Client: My target is an acyl carrier protein from Rhodobacterales: MPNDLIHHALTSEIAARRPDIDAAALRDPAATLNDLGIDSLMVVDLIMEFAERYGADLETVLDGVEPPQSLADFTALLSTFQQKAA

The starting nanobody is: QVQLVESGGGSVQAGGSLRLSCAASGNTSIIGNMGWFRQGPGKEREGVASISRSDGSTYYTDSVKGRFTISQDNAKNTIYLQMNSLKPEDTAMYFCAGKDLLFSRLRPFSFFLYWGRGTQVTVSS

Modelled complex:
């Protein structure tokens, strides 16, 4: 259930930045960022947005972490931002 | 947008040398670190060498120390990998990669997001 809320927040921010992306495609957590047309600059922008939102320190949450490839990967990463900020 | 284009790959005999180049174009001001990764047959991609654009600090994986040298020409937005004393084990697709300036304090081979298409290096015995 917490991943559902974070997934929703992530896809809302994607939709705000890319209203051209089909909303149905954003509901599939297995969708790859590449297939959705989400480039690396947007990945950086989203990471910075959620780090600020959740008060996460980038070195704490990103060190040793692989960049996300799917919406599910991204959601999982962002849940660590929220957990570690507590 | 950031584009990375590798060149200089090819085939050489063991003990030979090659020099790889990677030119960055587009919004290059967002890149803090650049580096080289490689993927050999049936292996996972691994970091080879990286360099900080701001202070020139370099890092190397142990298997290439003393044989490979990374360098940069920031006026040309280009990095180089001089590969000497090449071994068959160095055979791989070599990728140029860039790390966003905002992530520059992460470990030397972590969180590279900008990638070239790769250039093949083949070392025959």
């Amino acid at each position: 259930m917490p991943n559902d809320l974070i997934h929703h927040a992530l896809t809302s921010e994607i939709a705000a930045r890319r209203p051209d992306i089909d909303a149905a495609a954003l509901r599939d957590p297995a969708a790859t960022l590449n297939d959705l047309g989400i480039d690396s600059l947007m990945v950086v922008d989203l990471i910075m947005e959620f780090a600020e939102r959740y008060g996460a320190d980038l070195e704490t949450v990103l060190d040793g972490v692989e960049p996300p490839q799917s919406l599910a990967d991204f959601t999982a990463l962002l849940s660590t931002f929220q957990q570690k900020a507590a | 947008q950031v584009q990375l284009v590798e060149s200089g790959g090819g085939s050489v005999q063991a003990g030979g040398s090659l020099r790889l180049s990677c030119a960055a174009s587009g919004n290059t001001s967002i890149i803090g670190n650049m580096g080289w990764f490689r993927q050999g047959p049936g292996k996972e991609r691994e970091g080879v060498a990286s360099i900080s654009r701001s202070d020139g600090s370099t890092y190397y994986t142990d298997s290439v120390k003393g044989r490979f040298t990374i360098s940069q020409d920031n006026a040309k937005n280009t990095i180089y990998l001089q590969m000497n004393s090449l071994k068959p084990e160095d055979t791989a697709m070599y990728f140029c990669a860039g790390k966003d300036l905002l992530f520059s304090r992460l470990r030397p081979f972590s969180f590279f997001l900008y990638w070239g298409r790769g250039t093949q290096v083949t070392v025959s015995s």

How does it sit?

Consultant: It docks mainly through CDR3, with numbering sequential along each chain. Binder Phe103 and Phe111 cover a hydrophobic patch around target Ile47 and Leu62, while binder Arg105 and Arg107 form salt bridges with target Glu59 and Asp63. At another edge, binder Ile30 and Tyr114 meet target Leu41. All structures and outcomes here come from computation, not experiment. Each trial builds on the best design so far, called the reference.

Client: The first trial combines p.Ile30Phe in CDR1 with p.Phe111Glu and p.Tyr114Thr in CDR3. What happens?

Consultant: It is computed to be strongly unfavorable, with no reliable docked arrangement. Binder Phe111 normally lies against target Ile47, Leu62, Val65, Glu66 and Pro67. A carboxylate probably suits that largely nonpolar site poorly, though the other changes may contribute.

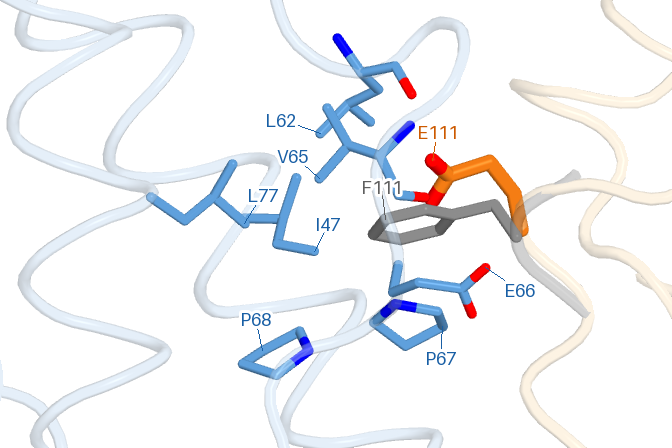
The p.Phe111Glu change is overlaid on the reference pose, with the old side chain gray, the new one orange and target residues, including Ile47 and Leu62, blue. Throughout, dashed lines are the polar contacts of just the one model drawn; the text follows the consensus of the predictions, so the two can differ.

Client: What about p.Phe103Leu, p.Arg105Lys and p.Leu113His?

Consultant: These are computed to be very unfavorable, leaving the pose uncertain. In the reference, binder Phe103 touches target Val44, Ile47, Leu58 and Leu62, and leucine may underfill that space. The changes facing target Glu59 and Pro67 could also matter.

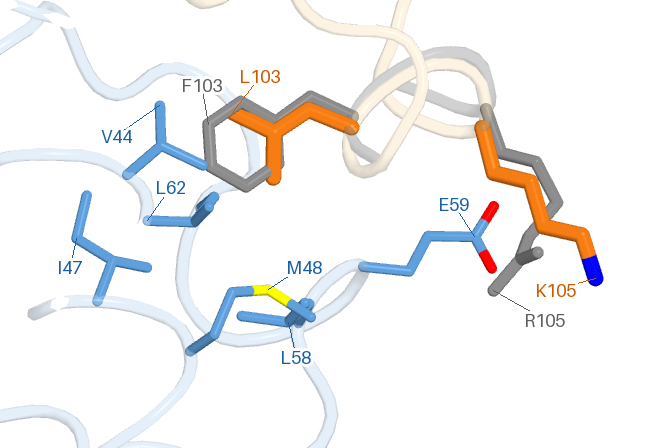
Changes p.Phe103Leu and p.Arg105Lys appear with target Val44, Ile47, Glu59 and Leu62.

Client: And p.Phe111Ile alone?

Consultant: That too is computed to be strongly unfavorable, and no dependable pose emerges. Isoleucine is still hydrophobic, so the site between target Ile47 and Pro67 seems to need the reach or flat shape of the phenyl ring.

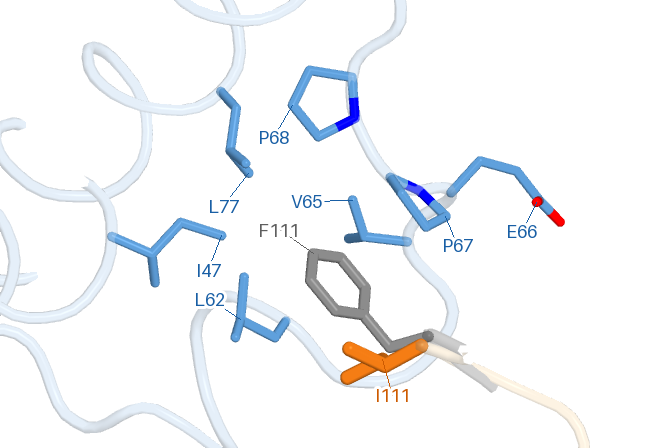
The p.Phe111Ile change is overlaid on the reference pose beside target Ile47, Leu62 and Pro67.

Client: How do p.Ile30Asp, p.Arg107Lys and p.Tyr114Asp fare?

Consultant: The combination is computed to be favorable and becomes the reference. Binder Asp114 hydrogen-bonds to target Ser40, replacing tyrosine's packing against Ser40 and Leu41. Binder Lys107 keeps the salt bridge to target Asp63 without arginine's packing, and binder Asp30 only grazes target Leu41.

Elsewhere, binder Gln1, Asn27 and Leu113 gain contact with target Asp39, Leu41 and Val43, respectively. Binder Leu113 loses its backbone hydrogen bond to target Ser40, and binder Leu106 leaves target Asp63. A polar partner for Ser40 may help, but no single change can take the credit.

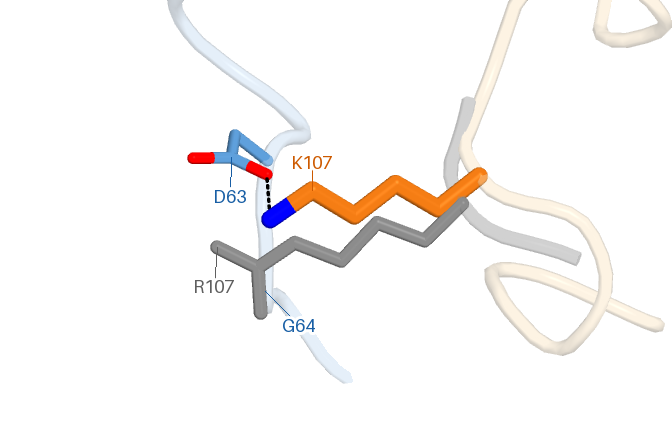
The p.Arg107Lys change is shown with target Asp63 and Gly64.

Client: What comes of p.Asp100Trp, p.Phe111Val and p.Asp114Phe, all in CDR3?

Consultant: This trial is computed to be highly unfavorable, and the binder cannot be placed with confidence. It removes the ring at 111 and the side chain that hydrogen-bonds to target Ser40, while tryptophan may crowd target Val44.

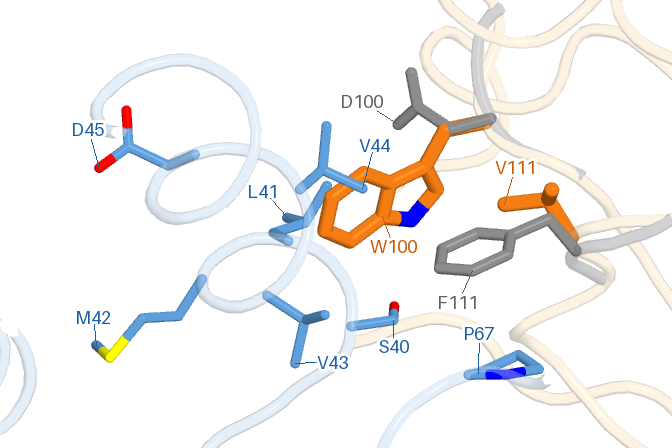
Changes p.Phe111Val and p.Asp100Trp are overlaid on the reference pose near target Ser40, Val44 and Pro67.

Client: What does p.Phe111Ser do?

Consultant: By itself it is computed to be strongly unfavorable, again without a trustworthy pose. Small, polar serine presumably leaves target Ile47, Leu62 and Val65 uncovered.

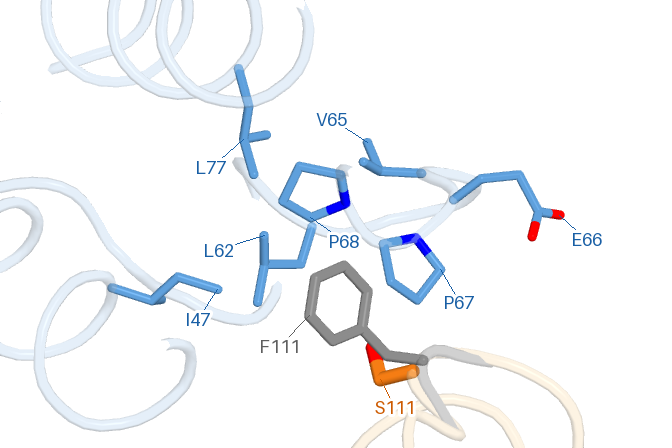
The p.Phe111Ser change is overlaid on the reference pose beside target Ile47, Leu62 and Val65.

Client: How about p.Leu102Asp, p.Arg105His and p.Lys107Tyr?

Consultant: Together these CDR3 changes are computed to be very unfavorable, and the docking is unresolved. Aspartate puts charge where binder Leu102 meets target Met48, histidine alters the contact with target Glu59, and tyrosine cannot form a salt bridge with target Asp63. Any of these could be costly.

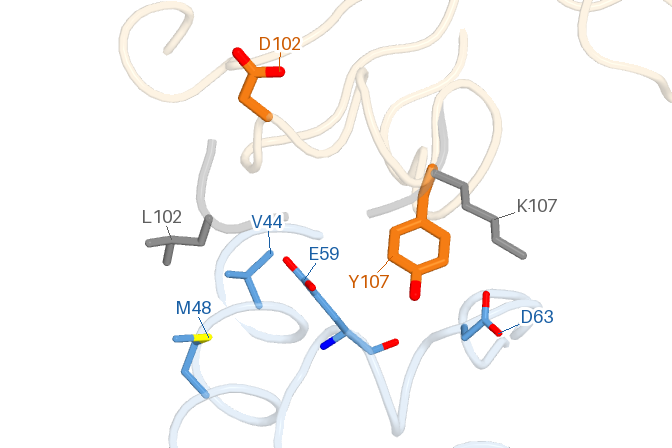
Changes p.Lys107Tyr and p.Leu102Asp are overlaid on the reference pose with target Met48 and Asp63.

Client: And p.Asp100His by itself?

Consultant: This change is computed to be favorable, so it joins the reference. Histidine rests against target Val44 just as aspartate does, and binder Gln1 loses its contact with target Asp39. The contacts do not explain the gain, though removing a negative charge beside a nonpolar residue on an acidic target is a plausible reason.

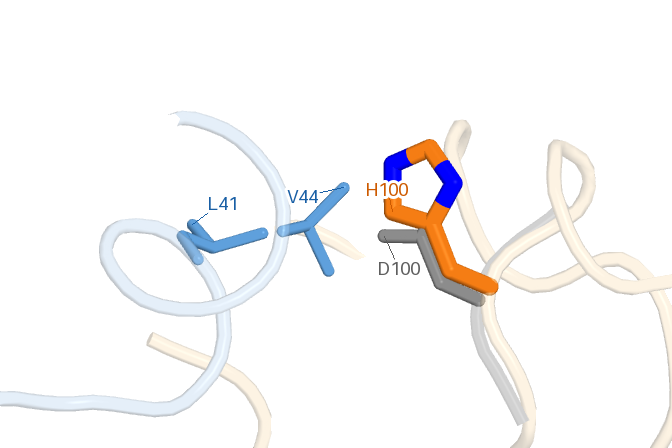
The p.Asp100His change is shown with target Leu41 and Val44.

Client: What follows from p.His100Phe, p.Leu102Val and p.Leu106Ile?

Consultant: The set is computed to be strongly unfavorable. Binder Phe100 reaches target Ser40 and Leu41 as well as Val44, and binder Val102 still meets target Met48. However, binder Ile106 keeps only target Leu62, losing Glu59. Branching near the backbone at 102 and 106 might strain the loop, and extra contacts at 100 evidently do not guarantee a gain.

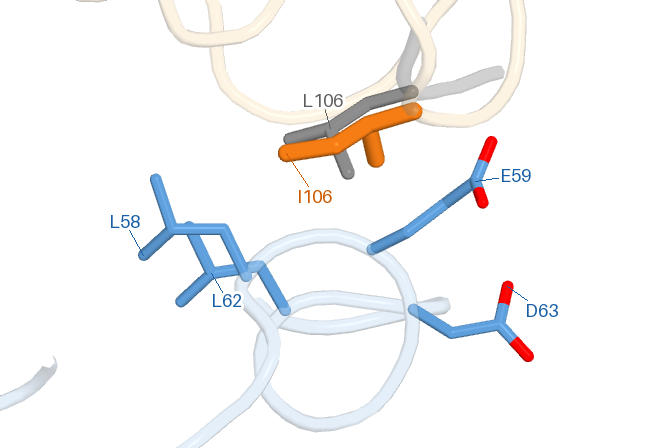
The p.Leu106Ile change appears with target Leu58, Glu59, Leu62 and Asp63.

Client: Suppose the changes are p.Leu102Asp, p.Phe103Tyr and p.Leu106Glu?

Consultant: They are computed to be highly unfavorable, yielding no credible pose. Two leucines that cover target Met48, Glu59 and Leu62 become acids, probably sacrificing packing and repelling nearby target carboxylates. Tyrosine also brings a hydroxyl to the hydrophobic patch.

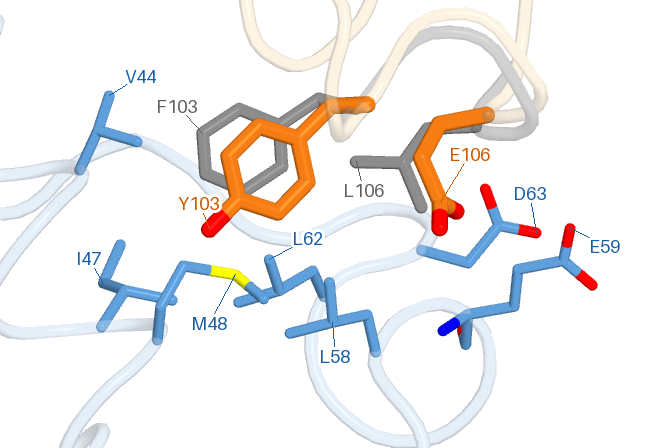
Changes p.Phe103Tyr and p.Leu106Glu are overlaid on the reference pose near target Ile47, Glu59 and Leu62.

Client: What of p.Phe103Glu, p.Ser110Arg and p.Phe111Trp?

Consultant: That trial is computed to be very unfavorable, with the binder's placement in doubt. Binder Ser110 has no stable target contact to lose, but both central phenylalanines are replaced. Glutamate may be hard to bury against target Leu58 and Leu62, and tryptophan's own effect cannot be separated out.

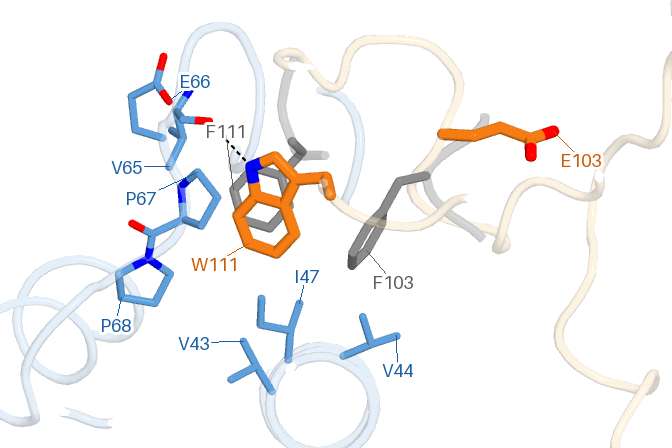
Changes p.Phe111Trp and p.Phe103Glu appear with target Val44, Ile47, Val65 and Pro67.

Client: How does p.Phe112Tyr in CDR3 compare?

Consultant: It is computed to be about neutral, so the reference keeps Phe112. Either ring only brushes target Pro67, which may be why the added hydroxyl matters little.

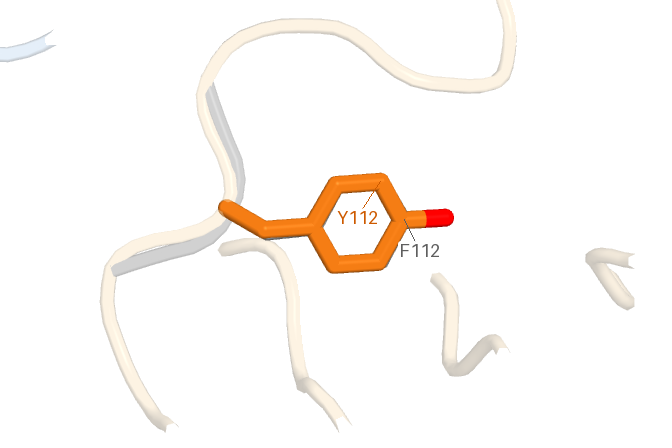
The p.Phe112Tyr change is shown with no target residue close enough to draw.

Client: And p.Phe112Tyr together with p.Leu102Pro and p.Arg105Lys?

Consultant: This trio is computed to be favorable, and all three enter the reference. Binder Pro102 keeps target Met48 and adds Val44, while binder His100 gains packing and a hydrogen bond with target Ser40. Binder Lys105 lies against target Glu59, as arginine does by this stage, and Tyr112 stays peripheral. Since the tyrosine alone is neutral, the other changes probably matter more, perhaps because proline holds the loop in a suitable shape.

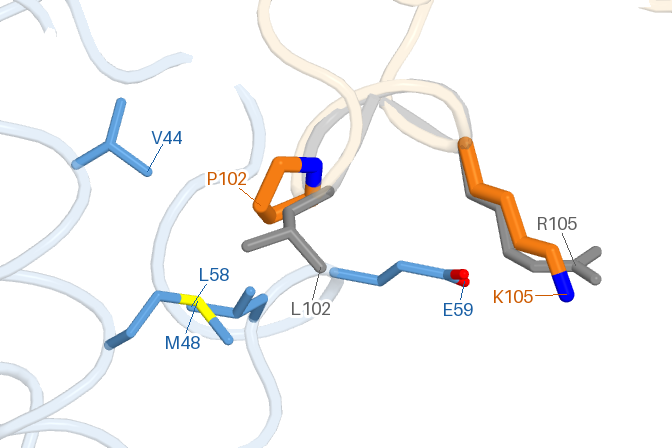
Changes p.Leu102Pro and p.Arg105Lys are shown with target Val44, Met48, Leu58 and Glu59.

Client: What happens with p.Asn27Phe in CDR1, p.Asp55Ser in CDR2 and p.Phe103Leu?

Consultant: The result is computed to be strongly unfavorable, with no convincing pose. Binder Asn27 and Asp55 make no consistent target contact in this reference. Suspicion therefore falls on losing the Phe103 ring from the hydrophobic patch, although that change is not isolated.

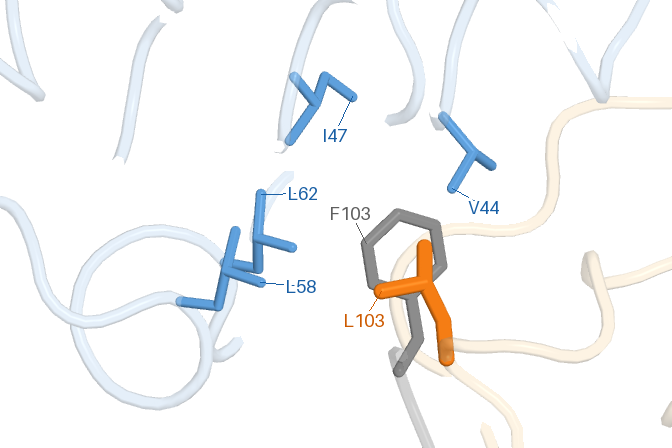
The p.Phe103Leu change appears with target Val44, Ile47, Leu58 and Leu62.

Client: How about p.Asp30Ser, p.Asp55Ser and p.His100Asp?

Consultant: These are computed to be very unfavorable. Binder Asp100 keeps target Val44 but loses histidine's hydrogen bond to Ser40 and its packing against Ser40 and Leu41. Binder Asp30 now rests against target Leu41, which serine scarcely reaches, and position 55 still has no stable contact. The reversal at 100 is a likely contributor, given histidine's earlier benefit alone.

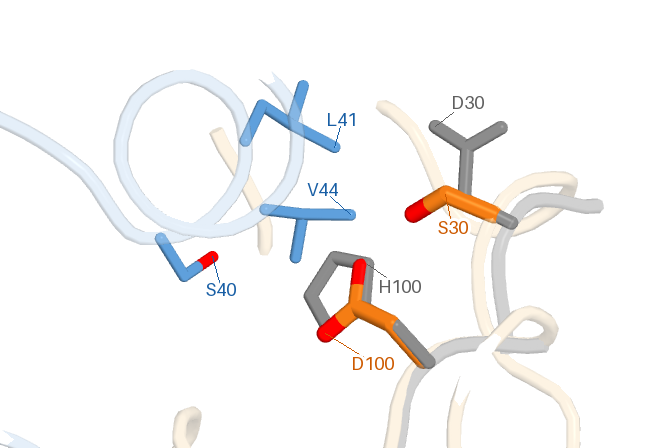
Changes p.His100Asp and p.Asp30Ser are shown with target Ser40, Leu41 and Val44.

Client: What does p.Leu113Lys do?

Consultant: This single CDR3 change is computed to be highly unfavorable, and no reliable pose remains. Binder Leu113 sits against target Ser40, Val43 and Pro67. Lysine probably pays for burying its charge there, even though the target is acidic overall.

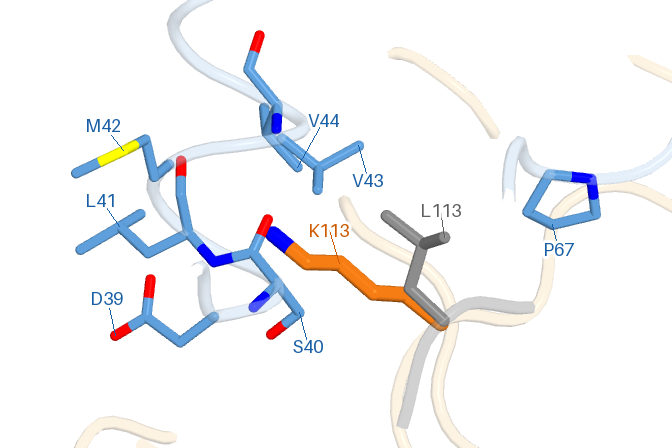
The p.Leu113Lys change is overlaid on the reference pose near target Ser40, Val43 and Pro67.

Client: And p.Pro102Phe, p.Phe103Leu and p.Asp114Glu?

Consultant: The combination is computed to be strongly unfavorable. Binder Phe102 retains target Val44 and Met48, and binder Glu114 still hydrogen-bonds to target Ser40. But binder Leu103 merely skims target Val44 and Leu62, losing Ile47 and Leu58, while binder His100 loses Ser40. A ring at 102 apparently cannot stand in for one at 103.

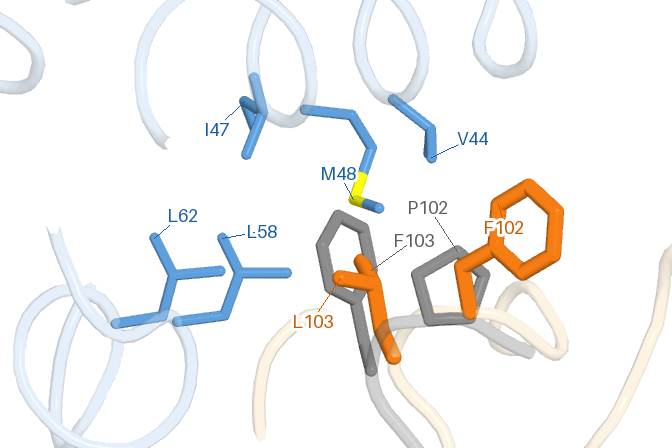
Changes p.Phe103Leu and p.Pro102Phe appear with target Val44, Ile47, Met48, Leu58 and Leu62.

Client: Which design is best overall?

Consultant: It carries p.Ile30Asp, p.Asp100His, p.Leu102Pro, p.Arg105Lys, p.Arg107Lys, p.Phe112Tyr and p.Tyr114Asp. It is computed to be far more favorable than the start, with moderate confidence in the predicted interface.

Its sequence is: QVQLVESGGGSVQAGGSLRLSCAASGNTSDIGNMGWFRQGPGKEREGVASISRSDGSTYYTDSVKGRFTISQDNAKNTIYLQMNSLKPEDTAMYFCAGKHLPFSKLKPFSFYLDWGRGTQVTVSS

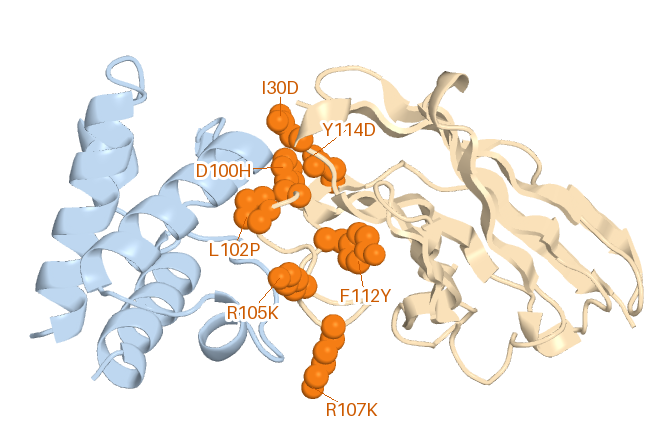
The whole final complex shows the target in pale blue, the binder in pale orange and side chains that differ from the start as orange spheres.

Client: So what does this target want from a binder?

Consultant: The predictions favor a CDR3 that lays Phe103 and Phe111 over the patch around target Ile47 and Leu62. The case for Phe111 rests on single changes, whereas Phe103 is only ever replaced alongside other residues. Around them, the favored binder has nonpolar Pro102, Leu106 and Leu113. At the edges, it offers His100 and Asp114 as hydrogen-bond partners for target Ser40, and basic side chains at 105 and 107 for target Glu59 and Asp63. Binder position 112 accepts phenylalanine or tyrosine.

The predictions argue against shrinking either central ring, putting charge at 102, 103, 106, 111 or 113, or returning to aspartate at 100. They favor matching the shape of the hydrophobic center and keeping charged groups at its rim.